Side-chain replacements in a nanobody against an antibiotic biosynthesis monooxygenase

The target was an antibiotic biosynthesis monooxygenase from Sinimarinibacterium flocculans.

Target sequence: MTTRDYIEWAPFRVRSGVSEAQLLASSAALQEQFVARQAGFRTRELLRSADGQWVDLVRWDSREAAETAMAAVGTSAACQAYFVLLEPSDAAGGVVLFEPVAVYA

Starting nanobody binder (both chains numbered sequentially): QVQLVESGGGLVQAGGSLRLSCAASGSSIFLYAVGWYRQAPGKQRELVAAINVYFNTKYADSVKGRFTISRDNAKNTVYLQMNSLKPGDTAVYYCNLRRGTPLGEEEYWGQGTQVTVSS

Backbone model:
């Protein structure tokens, strides 16, 4: 209860011609080879909306953990292999970090 | 307060190269899509190159194959490598950070750096 999670909200769409199976295989490799190895990693969920919007939802044990991981993505071959499957976005979408303010059960 | 400082501009001979840098402070660039724009005298500002949070890039047709945008999230800095420069590349070059939020877009501009290519 005293440890704050920080939530990474990373929206994207999949590039034309990439199958869901291709995305999921690369996502699993990304998880094993990069995300799970980052200090402070808690959980990761890959979400999809009915209209084809995807979100990587990642929980970190601190803001610093999330920031450190995001600063390191440029040096990860697994991250690059995943990113090339994503539709390029000019400026509209972006990664947002959230702090949970209240939790209801 | 987000601040962007461009550097690396100057005078160069046609065929030469320059590397522009954009150092950000007050926020982390890994949250933003980043762009380089340019504006020549008497012309409208135009996109030159962009790189998003997932490292996907986009270039104006006039610079493809000659210019390369990159980002170094750890150093909070974006670069534009400009090779095979032509007199038509003469302009003020601006760095731009942009992202969408539920409340609208956030956008920040640098002050610009002059690039002059002599024939």
């Amino acid at each position: 209860m005293t440890t704050r999670d920080y939530i990474e909200w990373a929206p994207f769409r999949v590039r034309s011609g990439v199958s869901e199976a291709q995305l999921l295989a690369s996502s699993a490799a990304l998880q094993e080879q990069f995300v799970a190895r980052q200090a402070g990693f808690r959980t990761r969920e890959l979400l999809r909306s009915a209209d084809g919007q995807w979100v990587d939802l990642v929980r970190w044990d601190s803001r610093e953990a999330a920031e450190t991981a995001m600063a390191a993505v440029g040096t990860s071959a697994a991250c690059q292999a995943y990113f090339v499957l994503l539709e390029p976005s000019d400026a509209a979408g972006g990664v947002v970090l959230f702090e949970p303010v209240a939790v209801y059960a | 307060q987000v601040q962007l400082v461009e550097s690396g501009g100057g005078l160069v001979q046609a065929g030469g190269s320059l590397r522009l840098s954009c150092a950000a402070s007050g926020s982390s660039i890994f949250l933003y899509a980043v762009g380089w724009y340019r504006q020549a005298p008497g012309k409208q500002r135009e996109l030159v190159a962009a790189i998003n949070v997932y490292f996907n890039t986009k270039y104006a047709d006039s610079v493809k194959g000659r210019f390369t945008i990159s980002r170094d999230n750890a150093k909070n800095t974006v670069y534009l490598q400009m090779n095979s420069l032509k007199p038509g590349d003469t302009a003020v070059y601006y760095c731009n950070l942009r992202r969408g939020t539920p409340l609208g877009e956030e956008e920040y501009w640098g002050q610009g750096t002059q690039v002059t290519v002599s024939s």

All structures and binding effects described here were computational predictions, not laboratory measurements.

1. The first mutant combined Y54V in the binder's CDR2 loop with R99Y in CDR3. Tyr54 had hydrogen-bonded to the backbone of target Pro11 and rested against Phe12, Phe83 and Leu86, while Arg99 only grazed target Ala91, Ala92 and Val95. With these replacements, the binder was predicted to bind far less avidly. No reliable binding mode emerged. Valine lacks tyrosine's ring and hydroxyl, making Y54V the likelier cause, though the pairing left that open. The starting design remained the incumbent.

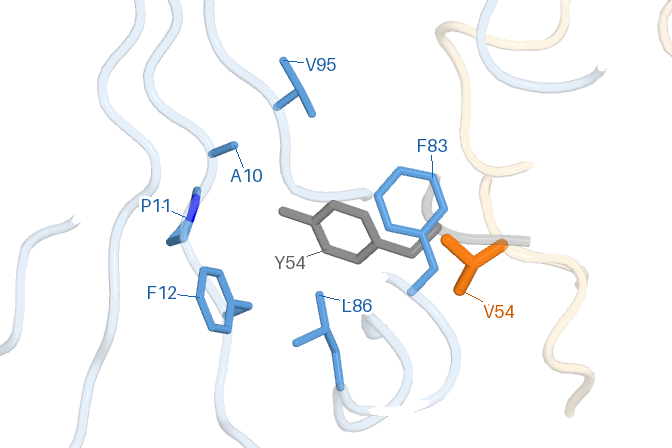
Y54V near target Pro11, Phe12, Phe83 and Leu86, with the old side chain gray, the new one orange and target residues blue. Only one of the repeated predictions is pictured each time, with dashes for its possible hydrogen bonds; only those that persist from model to model count as bonds in the text.

2. N56H replaced a CDR2 asparagine that lay against target Pro88. Owing to this replacement, the modelled complex strengthened greatly. His56 kept that contact, added one with target Leu86, and hydrogen-bonded to the backbone of Phe83 and Leu86. Imidazole offers both polar nitrogens and a flat face, which probably suited this mix of exposed backbone and nonpolar side chains. This mutant became the incumbent.

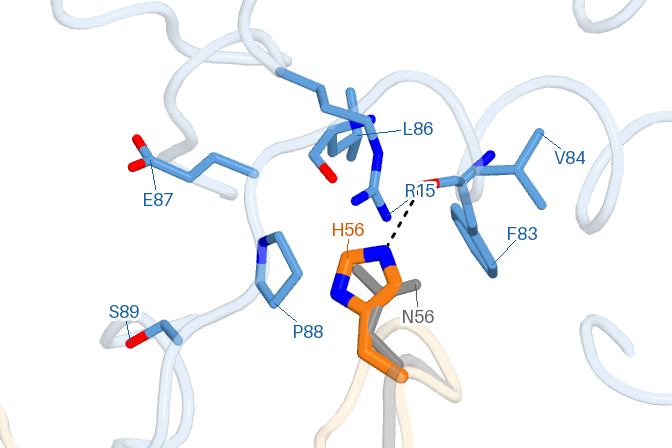
N56H near target Phe83, Leu86 and Pro88.

3. F30Y in CDR1 came with F55G in CDR2. Phe30 had leaned on target Glu67 and Met70, and Phe55 on target Val73, Gly74 and Phe83. For this pair, predicted affinity decreased sharply. The mutant could not be placed on the target with confidence. Tyrosine preserves a ring whereas glycine removes the whole side chain, so suspicion fell mainly on F55G. Neither was kept.

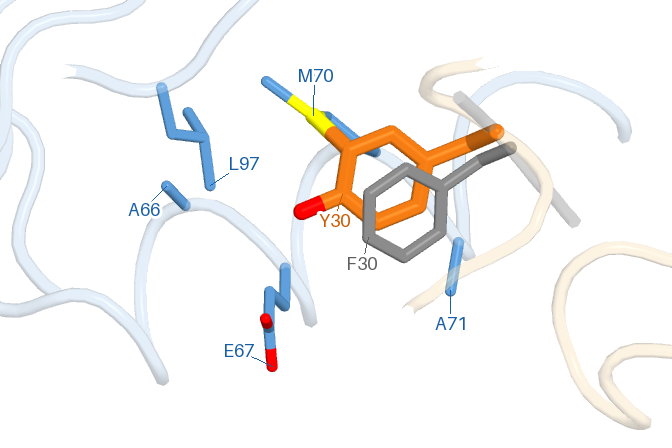
F30Y near target Glu67, Met70 and Ala71.

4. H56E and R99Y altered the histidine bonded to the backbone of target Phe83 and Leu86 and an arginine that brushed target Val95. What they did to predicted binding was weaken it severely. The binding geometry was left uncertain. A charged glutamate normally cannot donate hydrogen bonds to backbone carbonyls as histidine can, a plausible but unisolated cause. The incumbent stood.

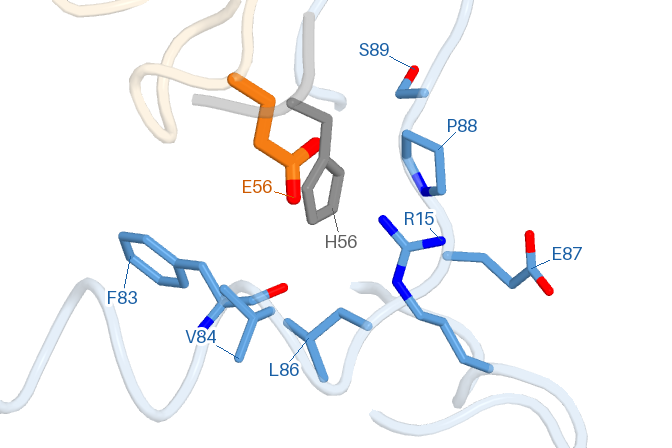
H56E near target Phe83, Leu86 and Pro88.

5. H56I alone replaced the same histidine, with its backbone bonds and its contacts with target Leu86 and Pro88. With isoleucine there, the binder was expected to bind much less avidly. It shifted on the target, leaving Ile56 against Phe83, and binder Tyr54 lost its hold on target Pro11, Phe12 and Leu86. Nonpolar bulk apparently could not replace a polar ring that helped seat the loop. His56 stayed.

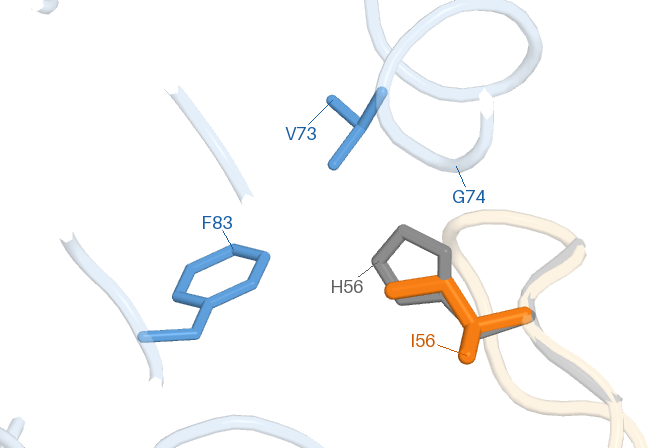
H56I near target Val73, Gly74 and Phe83, with the old binder laid onto the new pose.

6. A33S added a hydroxyl to a CDR1 residue in slight contact with target Asp90 and Ala91. After this replacement, the modelled complex stayed about as strong as before. Ser33 merely skimmed target Ala91 and Gly93, and its hydroxyl seemingly found no useful partner. Ala33 was retained.

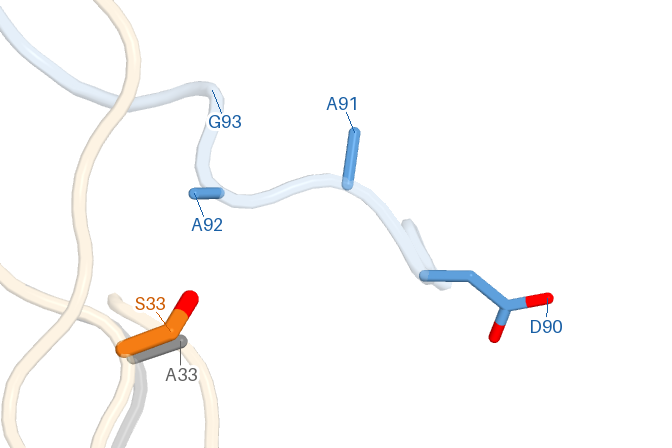
A33S near target Asp90, Ala91 and Gly93.

7. F30Y and L31G changed neighbors in CDR1. Phe30 had rested on target Glu67 and Met70, while Leu31 lightly touched target Met70, Val95 and Leu97. In this case, predicted affinity stayed roughly put. Tyr30 met Met70 and Val95, Gly31 made a backbone-to-backbone hydrogen bond with Val95, and binder Arg99 reached target Gly94, but His56 lost its bond to target Leu86. Gains and losses may have cancelled. The incumbent stood, and this tolerance of Tyr30 pointed further toward F55G in mutant 3.

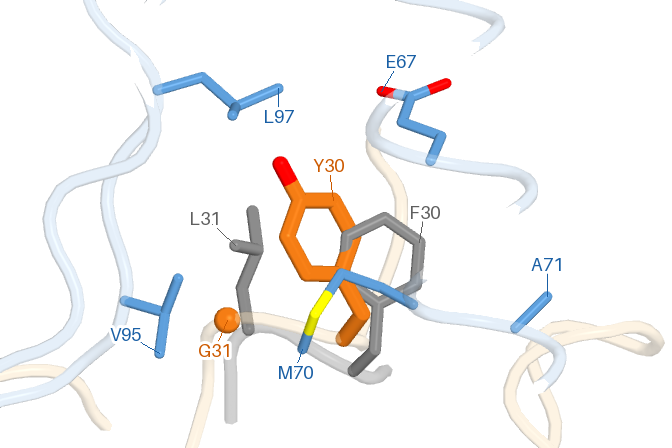
F30Y and L31G near target Glu67, Met70, Val95 and Leu97.

8. F55M replaced the ring lying against target Val73, Gly74 and Phe83. What it did to computed binding was weaken it. Met55 made only glancing contact with Val73 and Gly74 and none with Phe83. Although hydrophobic, a flexible methionine probably covered this helical surface less well than a broad, rigid ring. Phe55 stayed.

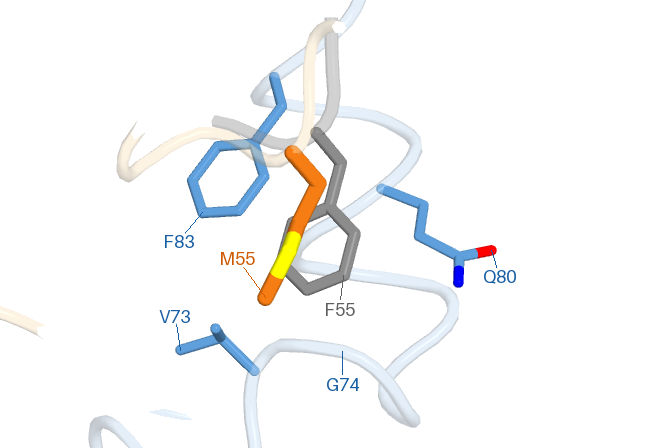
F55M near target Val73, Gly74, Gln80 and Phe83.

9. Y54G was paired with G100P in CDR3. Tyr54 had engaged target Pro11, Phe12, Phe83 and Leu86, whereas Gly100 just brushed target Gly94. With both replacements, the binder was predicted to bind far less avidly. No dependable arrangement of the complex was found. Glycine would vacate the tyrosine's site and proline would restrict the CDR3 backbone, so either could have contributed. Both were discarded.

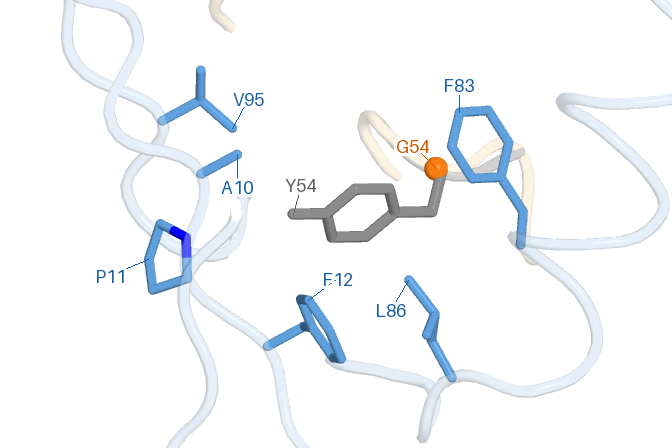
Y54G near target Pro11, Phe12, Phe83 and Leu86, with the mutant laid onto the earlier design's pose.

10. R99F replaced the CDR3 arginine that grazed target Val95. Following this replacement, the modelled complex held about as well as before. Phe99 settled against target Val96, while binder His56 lost its bond to target Leu86. Position 99 thus appeared to accept an aromatic ring, suggesting that R99Y was the lesser problem in mutants 1 and 4. The incumbent kept Arg99.

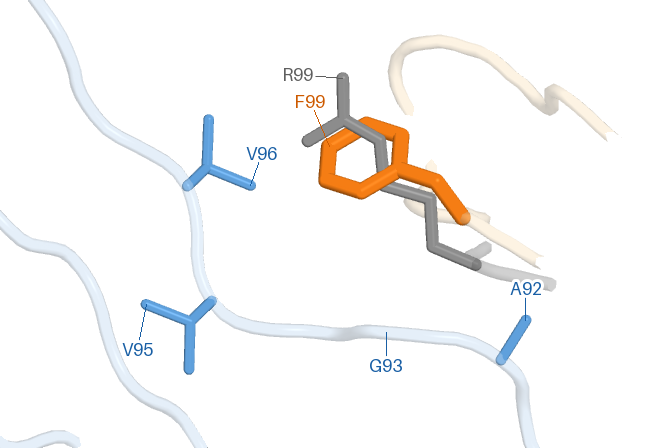
R99F near target Val95 and Val96.

11. F30N and G100N replaced the ring beside target Glu67 and Met70 and the glycine close to target Gly94. For this mutant, predicted affinity hardly moved. Asn30 hydrogen-bonded to both the side chain and backbone of Glu67 and still touched Met70, and binder Ser28 also bonded to Glu67. Asn100 only skirted target Ala92, Gly93 and Gly94. Polar bonds may have compensated for the lost ring. Neither replacement was adopted.

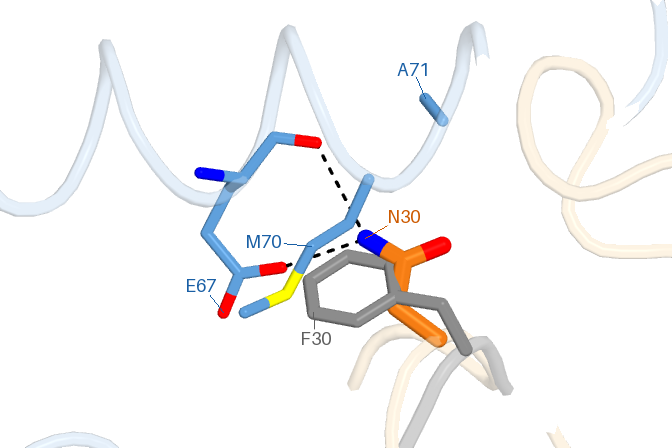
F30N near target Glu67, Met70 and Ala71.

12. S28H and L31Y both lay in CDR1. Ser28 had no persistent target contact, and Leu31 only lightly met target Met70, Val95 and Leu97. What the pair did to predicted binding was strengthen it. Tyr31 hydrogen-bonded to target Glu67 and lay against Glu67, Met70 and Leu97, while His28 just grazed Glu67. A ring tipped with a hydroxyl plausibly suited nonpolar surface bordered by an acid, though neither replacement was tested alone. Both passed into the new incumbent.

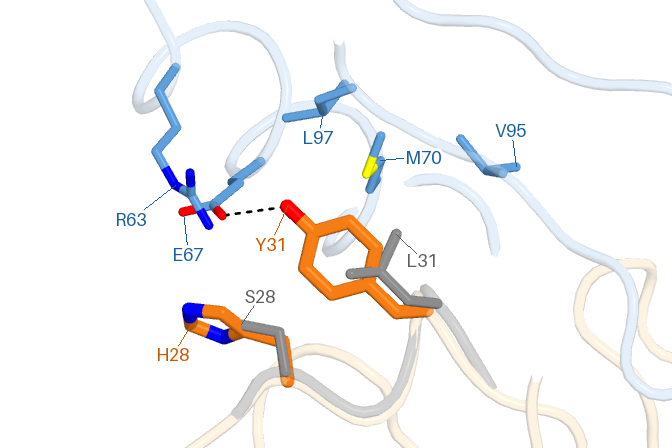
S28H and L31Y near target Arg63, Glu67, Met70 and Leu97.

13. F30H and Y31D replaced adjacent CDR1 rings. Phe30 had covered target Glu67, Met70 and Ala71, and Tyr31 had bonded to Glu67 while touching Met70 and Leu97. With these replacements, the binder was expected to bind much less avidly. His30 retained Glu67 and Met70, but Asp31 merely brushed target Met70, Gly94 and Val95. Losing the tyrosine and placing a negative charge near Glu67 probably hurt, although His30 may have shared the blame. The incumbent stood.

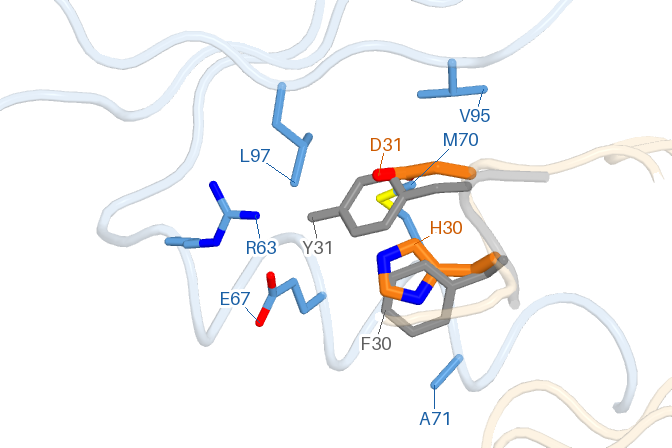
F30H and Y31D near target Glu67, Met70, Ala71 and Leu97.

14. N52H replaced a CDR2 asparagine hydrogen-bonded to the backbone of target Ser89. Owing to this replacement, the modelled complex weakened. His52 lay against target Gly93 without that bond, and His56 lost its bond to target Leu86. New contacts from binder Tyr31 and Val53 to target Val95 and Gly94, respectively, did not compensate. The compact amide probably fitted the Ser89 backbone better than a ring could. Asn52 stayed.

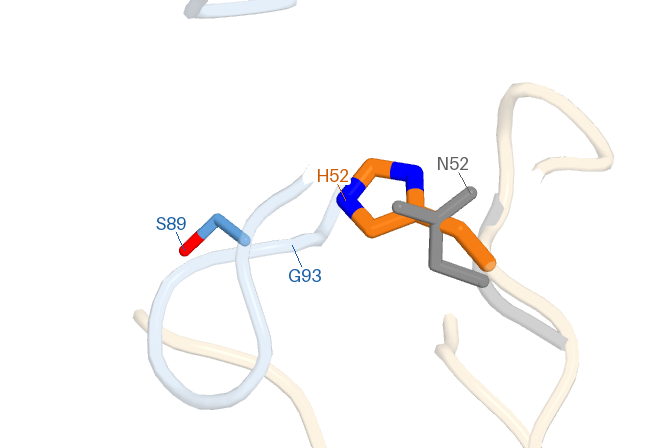
N52H near target Ser89 and Gly93.

15. H56I and K58N changed the CDR2 histidine bonded to target Phe83 and Leu86 and a lysine forming a salt bridge with target Asp90. In the event of both replacements, predicted affinity fell steeply. Ile56 touched Leu86 and Pro88 without hydrogen bonds, and Asn58 made no lasting contact. Binder Tyr31 also moved toward target Val95, and framework Asn73 lost contact with target Ala71. Since H56I had been very damaging alone, the salt bridge's worth remained unclear. Neither was kept.

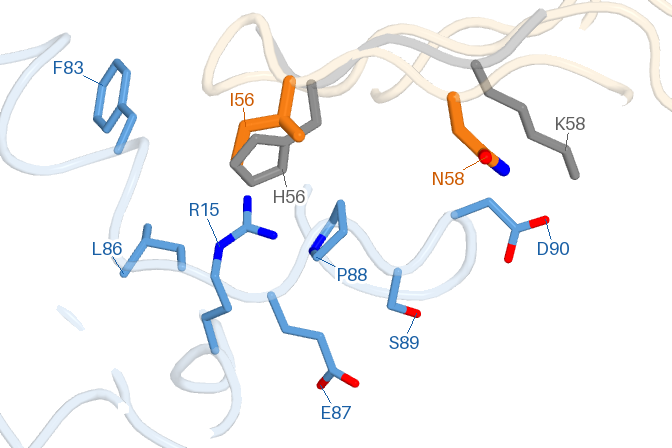
H56I and K58N near target Phe83, Leu86, Pro88 and Asp90.

16. Y54V, now alone, replaced the tyrosine bonded to target Pro11 and nestled against Phe12, Phe83 and Leu86. What it did to computed binding was weaken it. Val54 reached only Phe83, and His56 lost its bond to target Leu86, although binder Arg99 and Thr101 gained contacts with target Val95 and Val96, respectively. Valine was presumably too short to span the site and could not bond to Pro11. Tyr54 stayed.

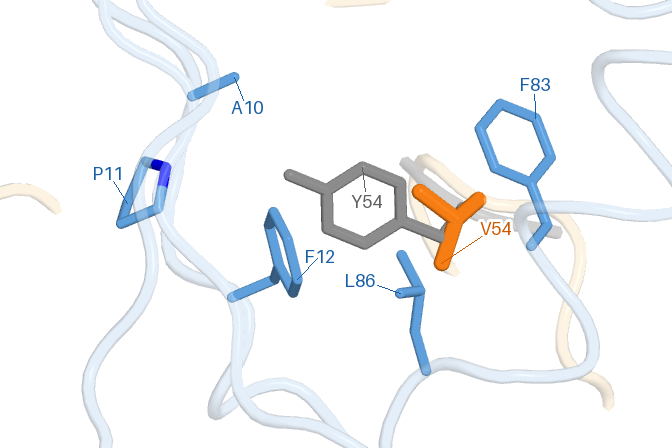
Y54V near target Pro11, Phe12, Phe83 and Leu86.

17. Y54D and R99Y replaced that same tyrosine and an arginine now grazing target Ala92. With this pair, the binder was predicted to bind far less avidly. Asp54 retained only target Phe83, and binder Phe55 lost target Val73. Tyr99 touched target Gly94 and bonded to the Val95 backbone, while His28 bonded to target Glu67. Those gains were probably outweighed by putting a short, charged side chain into a largely nonpolar site. The incumbent stood.

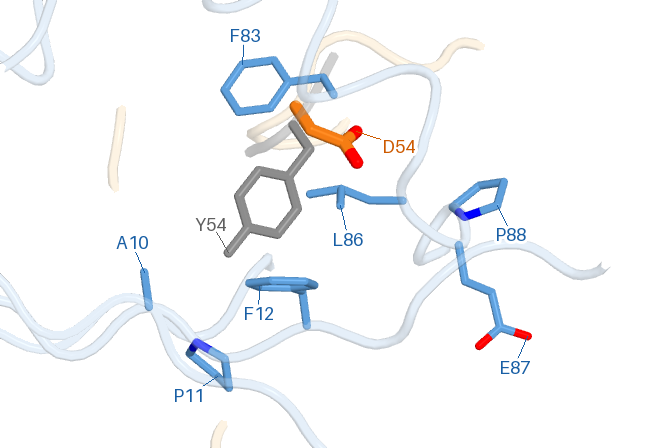
Y54D near target Pro11, Phe12, Phe83 and Leu86.

18. G100L replaced a CDR3 glycine whose backbone hydrogen-bonded to that of target Ala92. After this replacement, the modelled complex stayed about as strong as before. Leu100 only brushed Ala92, without the bond. That bond had come and gone among earlier incumbents and probably contributed little. Gly100 was retained.

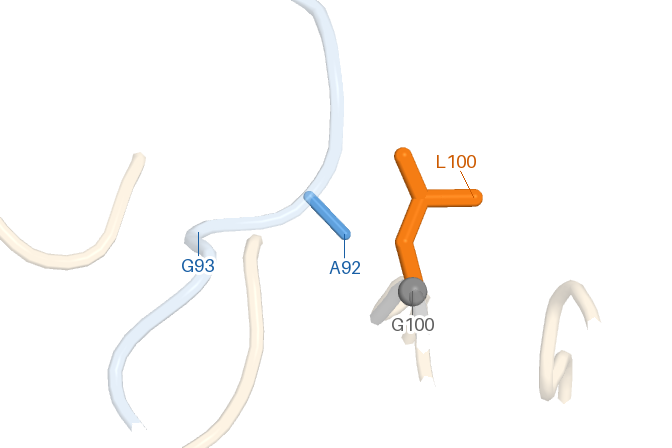
G100L near target Ala92 and Gly93.

The best design overall was mutant 12, carrying S28H, L31Y and N56H. It had a confidently modelled interface and was predicted to bind far better than the starting nanobody.

Final sequence: QVQLVESGGGLVQAGGSLRLSCAASGSHIFYYAVGWYRQAPGKQRELVAAINVYFHTKYADSVKGRFTISRDNAKNTVYLQMNSLKPGDTAVYYCNLRRGTPLGEEEYWGQGTQVTVSS

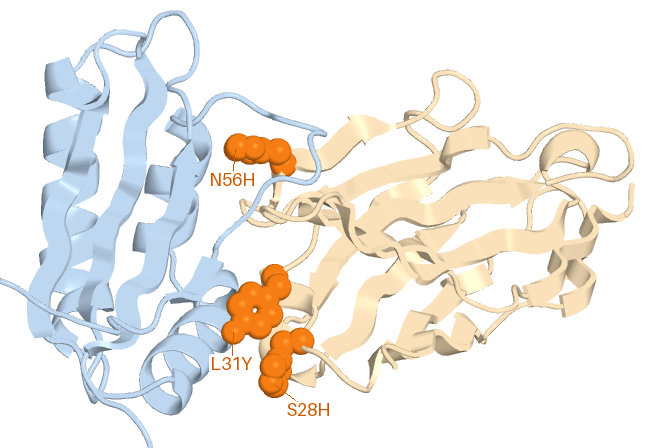
The whole final complex, with the target pale blue, the binder pale orange and the side chains changed by S28H, L31Y and N56H as orange spheres.

The predictions favored a binder anchored by CDR2. They preferred tyrosine at 54, reaching the target's Pro11 backbone across Phe12, Phe83 and Leu86; phenylalanine at 55, covering target Val73, Gly74 and Phe83; and histidine at 56, bonding to the backbone of target Phe83 and Leu86. A compact asparagine at 52 suited target Ser89. Lys58 paired with target Asp90 and framework Asn73 bonded to the target's Met70 backbone, though neither was tested in isolation.

In CDR1, the predictions favored Tyr31 against target Glu67, Met70 and Leu97, accompanied by His28. Binder positions 30, 33, 99 and 100 tolerated some replacements without a clear gain. The changes to avoid, on these predictions, were shrinking or removing the rings at 54 and 55, putting isoleucine at 56 or histidine at 52, and probably introducing acids at 31, 54 or 56, although each acid was tried only alongside another replacement.